The binder covers a mostly helical surface of the competence protein ComFB from Desulfallaceae, where alanines, a valine and a methionine lie between polar and charged residues.

Target sequence: MKIVNYTELAVKNILNELFENFSAKPNYCDCQLCKSRAAAMALNDLRPRYVTSDAELMAAKASFQSPSENAALVAIVMDAIRKVLNEPKHNFKPLTLE

Starting nanobody: QVQLQESGGGLVQAGGSLRLSCAASGTTLSNVYVGWYRQAPGKQREWVAGIYIEGITQYADFVKGRFTISRDNAKNTVFLQMNSLKPEDTAVYYCNRFDKELRELAEPWGKGTQVTVSS

A model of the two together, with the target as the first chain:
């Protein structure tokens, strides 16, 4: 059984670029943990979009070009990055579950 | 009641400048994402620029440094300074804010402000 959350793909696609908007901040960090924490936090605040076919995937991609869905994606990801950078946890161990 | 009012549009010749305003009542804009969008006749509404917390701004590729979004917290207003205007910038311009509770842009959209750029 294969399902894909398109919202997760959308976040991953823009995460690095949106992170760079914070690069001049004194608390900036782009390590893998900070990026993973920001992505996880953003995904927990976004509506999931599960799909099971290429046709549904293309429809989901097209819907994220709408003003409302695009605004939610960008705003929530940027807010998550800000929160992560304001409360760094670099010395926390990452997930070890497989 | 949260309301956003767009203003500052008008008729301008190509190469000219306009400054659009997005004034809010019933909410503050200081710590919320605000975006400018535009819609030309027969086209879908498209994102132009956004301003976020921490003074971070983002722009669509077609802006190419011609527009600047800014926020004045004392006036509870977001601005879009539009320079080097082209005829293809002709559209109704809208602002909207992200509603964190709904996890989407607020509804309904405002009336917008018409920008017309003559060649």
């Amino acid at each position: 059984m294969k399902i894909v959350n398109y919202t997760e793909l959308a976040v991953k696609n823009i995460l690095n670029e949106l992170f760079e908007n914070f690069s001049a901040k004194p608390n900036y960090c782009d390590c893998q943990l900070c990026k993973s924490r920001a992505a996880a936090m953003a995904l927990n605040d976004l509506r999931p979009r599960y799909v099971t076919s290429d046709a549904e995937l293309m429809a989901a991609k097209a819907s994220f070009q709408s003003p409302s869905e695009n605004a939610a994606l960008v705003a929530i990801v940027m807010d998550a990055i800000r929160k992560v950078l304001n409360e760094p946890k670099h010395n926390f161990k990452p997930l070890t579950l497989e | 009641q949260v309301q956003l009012q767009e203003s500052g549009g008008g008729l301008v010749q190509a190469g000219g400048s306009l400054r659009l305003s997005c004034a809010a009542s019933g909410t503050t804009l200081s710590n919320v994402y605000v975006g400018w969008y535009r819609q030309a006749p027969g086209k879908q509404r498209e994102w132009v620029a956004g301003i976020y917390i921490e003074g971070i701004t983002q722009y669509a590729d077609f802006v190419k440094g011609r527009f600047t979004i800014s926020r004045d917290n004392a006036k509870n207003t977001v601005f879009l300074q539009m320079n080097s205007l082209k005829p293809e910038d002709t559209a109704v311009y809208y602002c909207n804010r992200f509603d964190k509770e709904l996890r989407e842009l607020a509804e309904p959209w405002g009336k917008g402000t018409q920008v017309t750029v003559s060649s």

Residues are numbered sequentially along each chain, without an antibody numbering scheme. All structures and effects on binding here come from computation, and none has been measured.

At the start, the nanobody's CDR1 touches the target's Ala75, while CDR2 covers a stretch running from Asn21 and Lys25 across Met78 to Arg82. CDR3 lies along the helix that carries Ala71 and reaches over to Asp45, and framework residues rest on the target's Pro67. Each round makes replacements in the parent sequence, meaning the best design so far, and is judged against it.

## Round 1

What follows from Tyr52Phe/Ile53Trp/Phe98Tyr/Lys100Arg? A predicted loss, with no reliable pose for the variant. In the parent, CDR2's Tyr52 and Ile53 lie against the target's Met78 and Arg82. CDR3's Phe98 covers Ala72, Ala75 and Ile76, and its Lys100 forms a salt bridge with Asp79. A hydroxyl over that nonpolar patch or a bulky indole beside Arg82 may fit poorly, but the replacements cannot be judged separately.

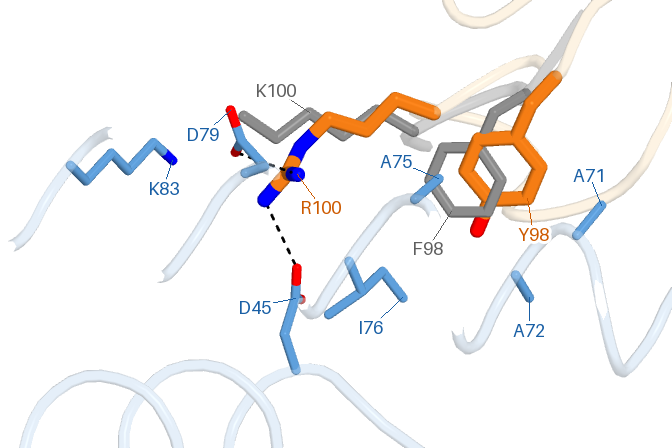
Phe98Tyr and Lys100Arg near the target's Ala72, Ala75, Ile76 and Asp79, with old side chains in gray, new ones in orange and target residues in blue. Throughout, dashed lines are the polar contacts of just the one model drawn; the text follows the consensus of the predictions, so the two can differ.

## Round 2

How does Tyr33Trp/Tyr52Leu/Glu104His fare? It gives a predicted loss. The parent's Tyr33, in CDR1, rests on the target's Ala75 and its Tyr52 on Met78, whereas CDR3's Glu104 only grazes Ser68. Enlarging one ring and removing the other could spoil the fit to the helix, although the variant's placement is too uncertain to show this.

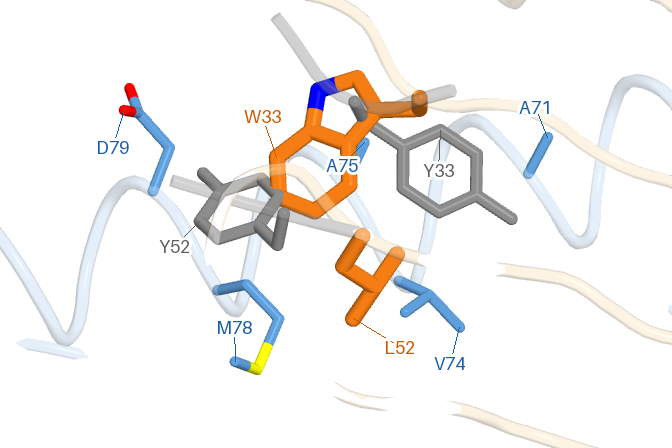
Tyr52Leu and Tyr33Trp beside the target's Val74, Ala75 and Met78.

## Round 3

Does Tyr33Phe/Tyr52Ile/Ile53Phe/Leu105Pro help? No, the result is a predicted loss without a dependable pose. Besides altering the binder's contacts with Ala75, Met78 and Arg82, it removes the CDR3 leucine that covers the target's Pro67, Ser68 and Ala71. Proline has less reach and restricts the backbone, so it is one plausible cause among several.

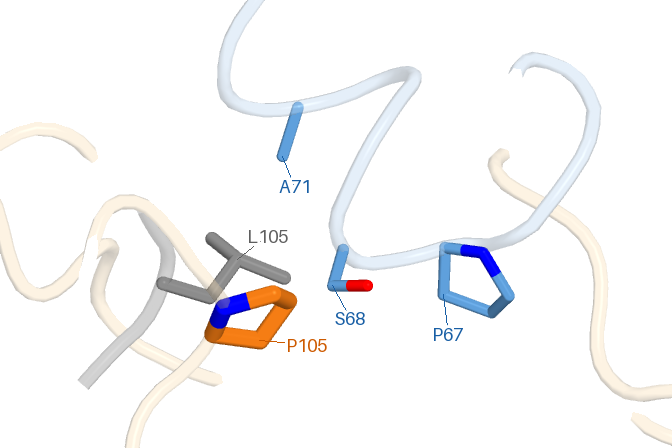
Leu105Pro next to the target's Pro67, Ser68 and Ala71.

## Round 4

What about Tyr52Trp/Ile56Ser/Phe98Val? This brings a predicted loss, and the model cannot settle on a pose. The parent's Ile56, in CDR2, nestles among the target's Asn21, Phe22, Lys25 and Met78. Serine offers little nonpolar surface there, valine at 98 is much smaller than the ring it replaces, and tryptophan at 52 needs more room. Any of these might disturb the packing.

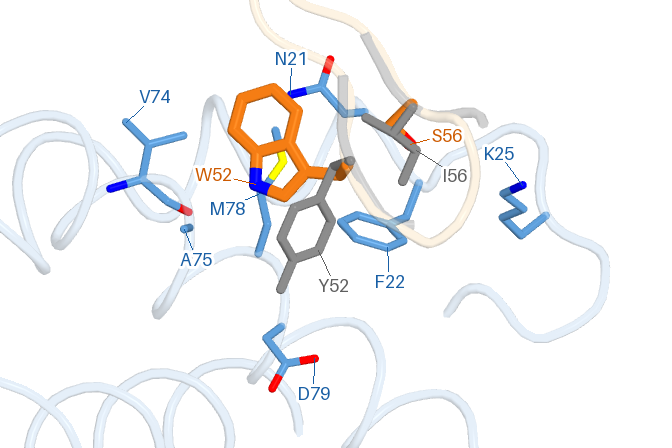
Tyr52Trp and Ile56Ser, laid onto the parent's pose, near the target's Asn21, Phe22, Lys25 and Met78.

## Round 5

What is the effect of Glu54Asp alone? The call is a predicted loss. In the parent, this CDR2 glutamate makes a salt bridge and a backbone hydrogen bond with the target's Lys25, and also leans on Arg82. Aspartate keeps the charge but is one methylene shorter. The variant has no trustworthy pose, yet the outcome suggests that reach matters here.

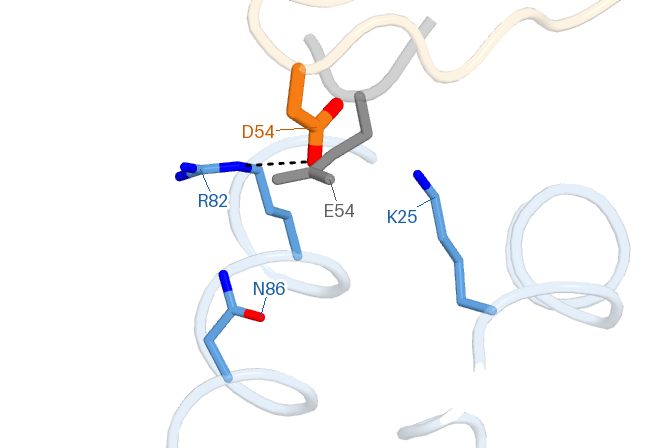
Glu54Asp with the target's Lys25, Arg82 and Asn86.

## Round 6

And Glu54Gly at the same position? It is also a predicted loss, again without a settled pose. Glycine could still hydrogen-bond through its backbone, but has no side chain to pair with the target's Lys25 or lie against Arg82. Taken with the aspartate result, this suggests that the site prefers a long acidic side chain.

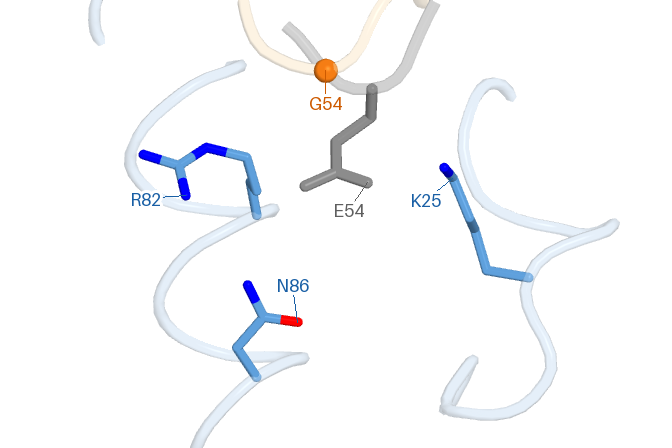
Glu54Gly among the target's Lys25, Arg82 and Asn86.

## Round 7

What does Asn31Asp do? It yields a predicted gain and joins the parent sequence. The CDR1 asparagine had no lasting contact with the target, while the similarly sized aspartate forms a salt bridge with Arg82. The binder's Glu54 now pairs with Arg82 too, and its Ile53 picks up Met78 as Gln58 loosens from that residue. Since this replacement stands alone, the gain belongs to it, probably through better charge matching around the arginine.

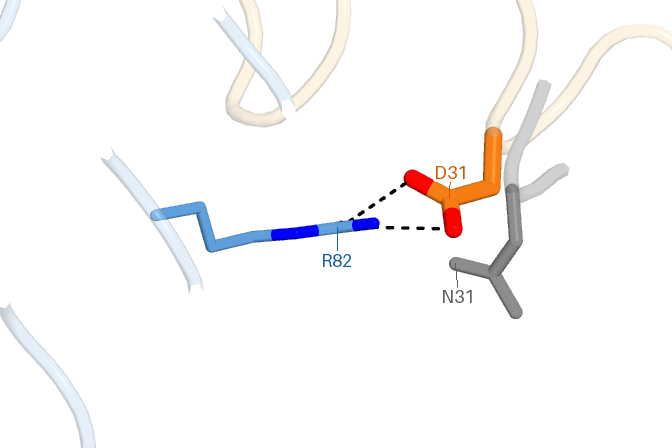
Asn31Asp beside the target's Arg82.

## Round 8

Where does Asp31Asn/Ile53Arg/Glu54Gly lead? To a large predicted loss, with no credible pose. Both acids that paired with the target's Arg82 are removed, along with the bridge to Lys25. An arginine also replaces the isoleucine that lay against Met78, Asp79 and Arg82. The binder thus turns more positive opposite basic target residues, a likely source of trouble.

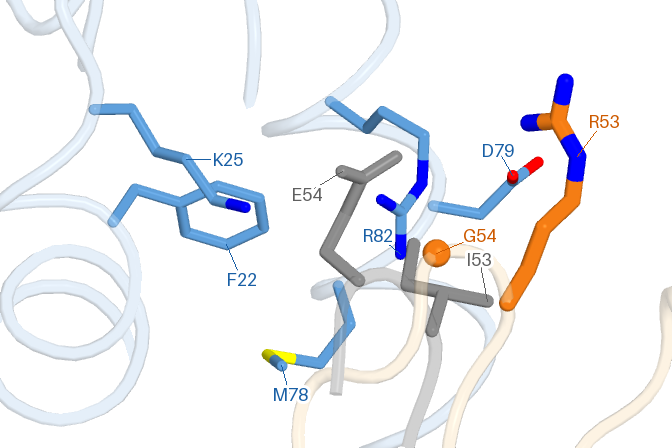
Ile53Arg and Glu54Gly near the target's Lys25, Met78, Asp79 and Arg82.

## Round 9

How does Tyr52Trp/Ile56Met/Thr57Gln/Phe98Val compare with the parent? It shows a large predicted loss and cannot be placed with confidence. The parent's Tyr52 covers the target's Val74 and Met78, its Ile56 meets Asn21, Phe22 and Met78, and its Phe98 spans Ala71 to Ile76. Thr57, in CDR2, has no regular partner. The new side chains at the packing positions remain largely hydrophobic, which hints that shape matters too.

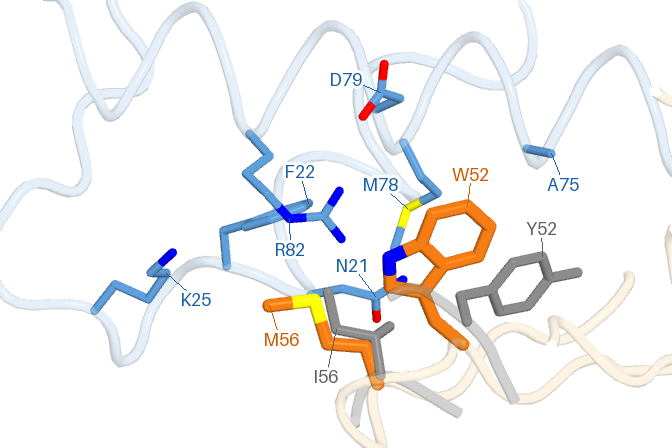
Ile56Met and Tyr52Trp near the target's Asn21, Phe22, Ala75 and Met78.

## Round 10

What comes of Asp31Gln/Tyr33Val/Thr57Leu? A predicted loss, with the pose left uncertain. Neutral glutamine cannot keep the binder's Asp31 salt bridge to the target's Arg82, and valine lacks the reach of Tyr33, which touches Ala71 in this parent. Either could contribute, while the contacts say little about position 57.

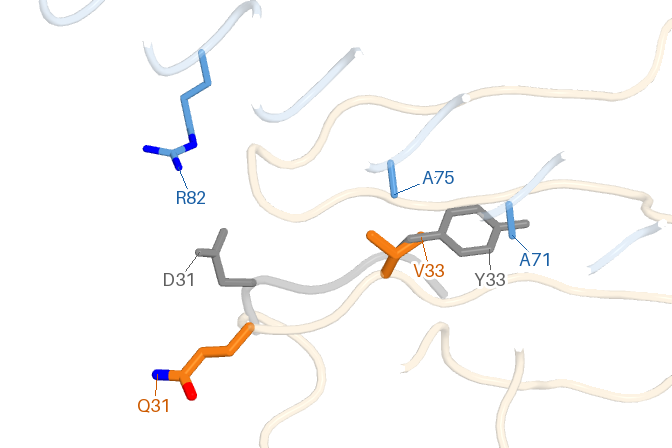
Tyr33Val and Asp31Gln with the target's Ala71, Ala75 and Arg82.

## Round 11

What happens with Val32Asn/Ile53Lys/Gln58His/Lys100Asp? The outcome is a large predicted gain, and all four replacements are carried forward. In CDR2, His58 packs against the target's Leu18, Val74 and Met78, which glutamine only brushed. The binder's Lys53 forms a salt bridge with Asp79, though it sits near the positive Arg82. Asp100 has no steady contact, but removes a lysine that was also close to Arg82. CDR1's position 32 stays out of contact.

Elsewhere, the binder's Tyr33 gains Val74 and Ala75 and its framework Arg45 gains Pro67, while its Tyr52 leaves Val74. The target's Arg82 loses its bridge to Asp31 and its packing with Glu54. Fuller packing and a better placed positive charge may outweigh these costs, but no single replacement can be credited.

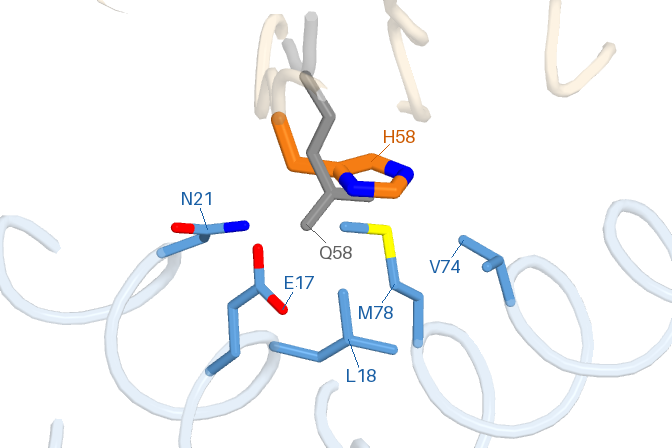
Gln58His among the target's Glu17, Leu18, Asn21, Val74 and Met78.

## Round 12

What does Gly55Asp/Phe98Ile/Leu102Arg bring? A predicted gain, making this variant the parent sequence. Position 55 in CDR2 and position 102 in CDR3 have no steady target contact before or after. Ile98 touches only the target's Ala71, where phenylalanine also covered Ala72 and Ala75, so the direct contacts do not explain the gain.

A small shift in seating may contribute. The binder's Tyr52 takes over Val74 and Ala75 from Tyr33, its Lys53 settles against Arg82, and its Arg45 leaves Pro67.

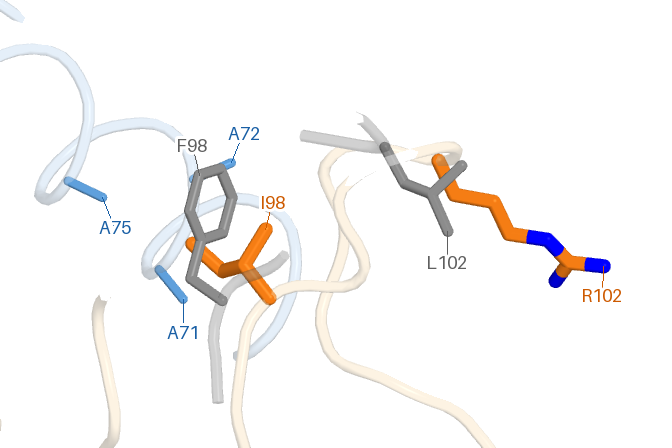
Phe98Ile and Leu102Arg, with the target's Ala71, Ala72 and Ala75.

## Round 13

How does the design respond to Lys53Arg/Ile56Val/Glu104Asp? With a large predicted loss and no reliable pose, although each replacement is conservative. Arginine puts a broader charged group where the binder's Lys53 fits between the target's Asp79 and Arg82. Valine removes a carbon from the contact with Asn21, Phe22, Lys25 and Met78. These seem likelier causes than shortening Glu104, which hardly reaches Ser68.

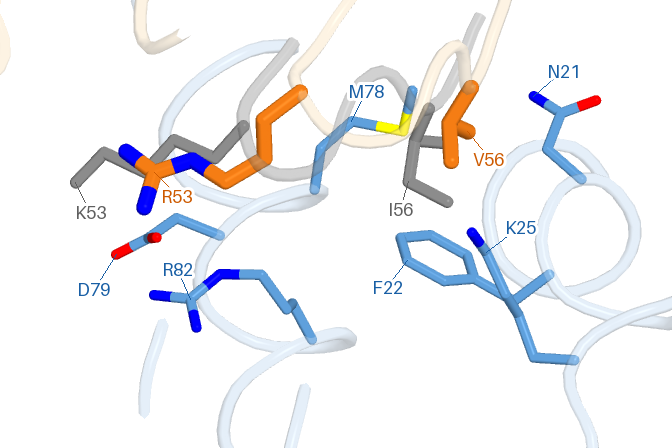
Ile56Val and Lys53Arg near the target's Phe22, Met78, Asp79 and Arg82.

## Round 14

What is the outcome of Ile56Asn/Glu104Arg/Ala106Ser? A large predicted loss results, and the binder's placement becomes doubtful. In the parent's CDR3, Glu104 is peripheral and Ala106 has no regular contact. Suspicion therefore falls mainly on the polar amide introduced at 56, beside the target's Phe22 and Met78, though the charge reversal at 104 could also matter.

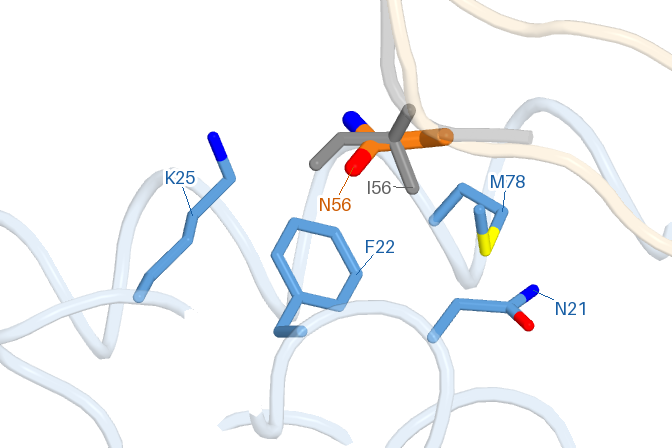
Ile56Asn with the target's Asn21, Phe22, Lys25 and Met78.

## Round 15

What does the model make of Tyr52His/Ile56Arg/Thr57Val? It returns a large predicted loss, without a convincing pose. Histidine is smaller than the tyrosine that covers the target's Val74, Ala75 and Met78. Arginine at 56 would bring a positive charge into a partly nonpolar site next to Lys25. Thr57 only skims Asn21, so the other two replacements are more likely responsible.

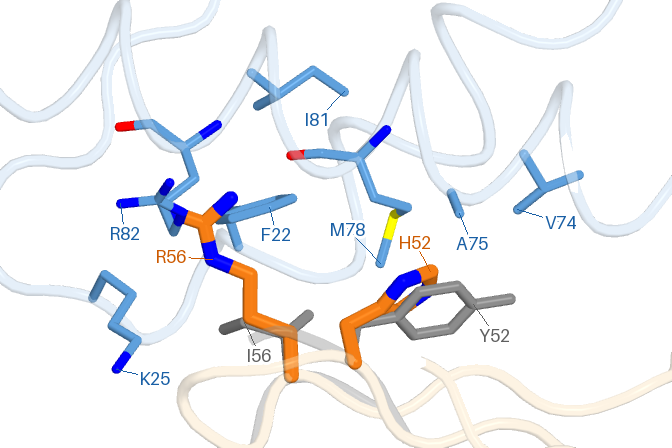
Ile56Arg and Tyr52His, laid onto the parent's pose, near the target's Phe22, Lys25, Val74 and Met78.

## Round 16

And Tyr52Pro/Ile56Thr/Thr57Val? This too is a large predicted loss with an unresolved pose. Proline removes the ring over the target's Val74, Ala75 and Met78 and may distort CDR2. Threonine keeps isoleucine's branching, but is shorter and more polar beside Phe22. Both of these binder contacts with Met78 are probably weakened together.

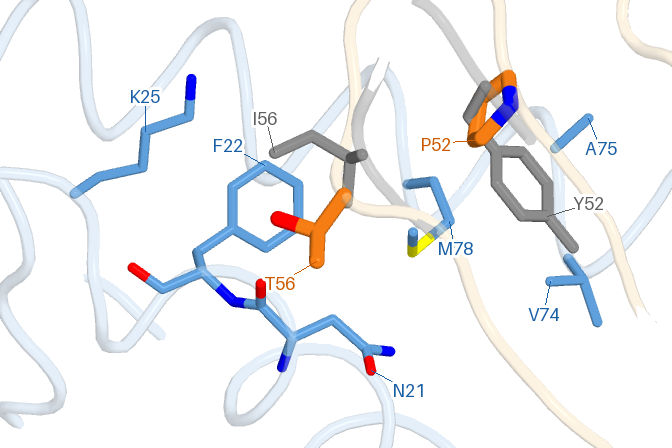
Ile56Thr and Tyr52Pro, laid onto the parent's pose, near the target's Phe22, Val74, Ala75 and Met78.

## Round 17

What follows from Lys53Leu/Glu54Gly/Ile98Phe? A predicted loss, this time with a pose that can be read. Leu53 gives up the salt bridge to the target's Asp79 and scarcely reaches Arg82. Gly54 makes a backbone hydrogen bond to Lys25, but forfeits glutamate's salt bridge to Arg82 and hydrogen bond to Asn86.

Phe98 regains Ala72 and Ala75, the binder's Tyr33 takes Val74 and Ala75 back from Tyr52, and its Arg45 returns to Pro67. Its His58 loses a hydrogen bond to Asn21. The extra packing apparently does not make up for the missing polar contacts.

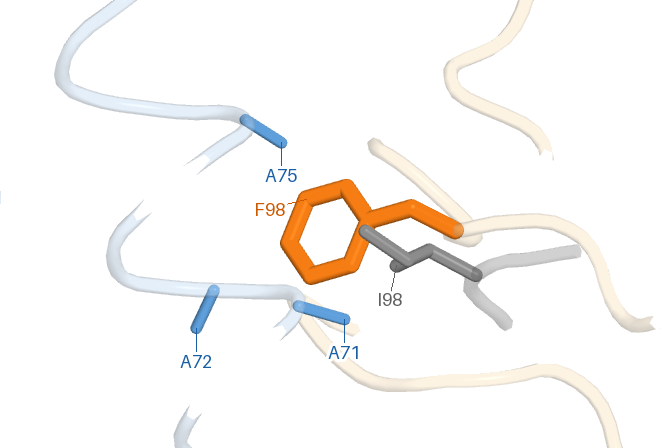
Ile98Phe over the target's Ala71, Ala72 and Ala75.

## The design and its target

The best design overall comes from round 12. It carries Asn31Asp/Val32Asn/Ile53Lys/Gly55Asp/Gln58His/Phe98Ile/Lys100Asp/Leu102Arg, has a confidently modelled interface and shows a large predicted gain over the start.

Final sequence: QVQLQESGGGLVQAGGSLRLSCAASGTTLSDNYVGWYRQAPGKQREWVAGIYKEDITHYADFVKGRFTISRDNAKNTVFLQMNSLKPEDTAVYYCNRIDDERRELAEPWGKGTQVTVSS

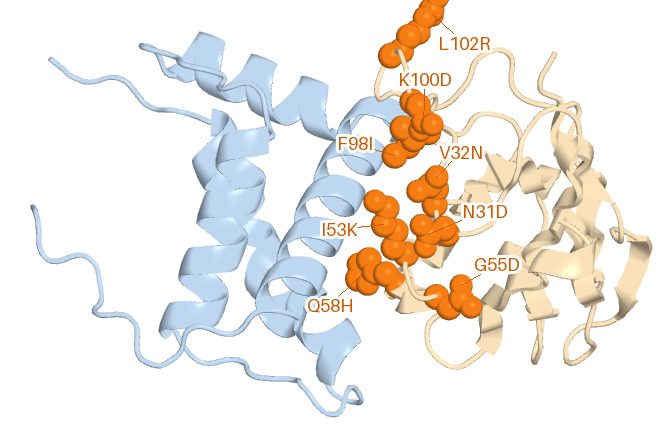
The final complex, with the target in pale blue, the binder in pale orange and side chains that differ from the start as orange spheres.

The predictions favor an interface centered on CDR2. Around the target's Met78, they favor tyrosine at binder position 52 and isoleucine at 56. Every variant that altered either lost ground, although always alongside other replacements. Histidine at 58 extends the cover to Glu17, Leu18 and Asn21.

The neighboring charges appear to call for a lysine at 53 to meet Asp79 and a glutamate at 54 to meet Arg82 and Asn86. Aspartate at 31 helps when introduced, though its bridge to Arg82 is absent from the final model.

The rest of the interface rests on nonpolar side chains at 98 and 105 over the target's Ala71, with Leu105 and the framework's Tyr37 covering Pro67. The binder's Arg103 pairs with the target's Asp45. These last three binder positions are little tested or untested.

The predictions argue against shortening or removing the acid at 54 and against reshaping 52 or 56, even conservatively. They also caution against stripping the acids that face Arg82 while adding positive charge nearby.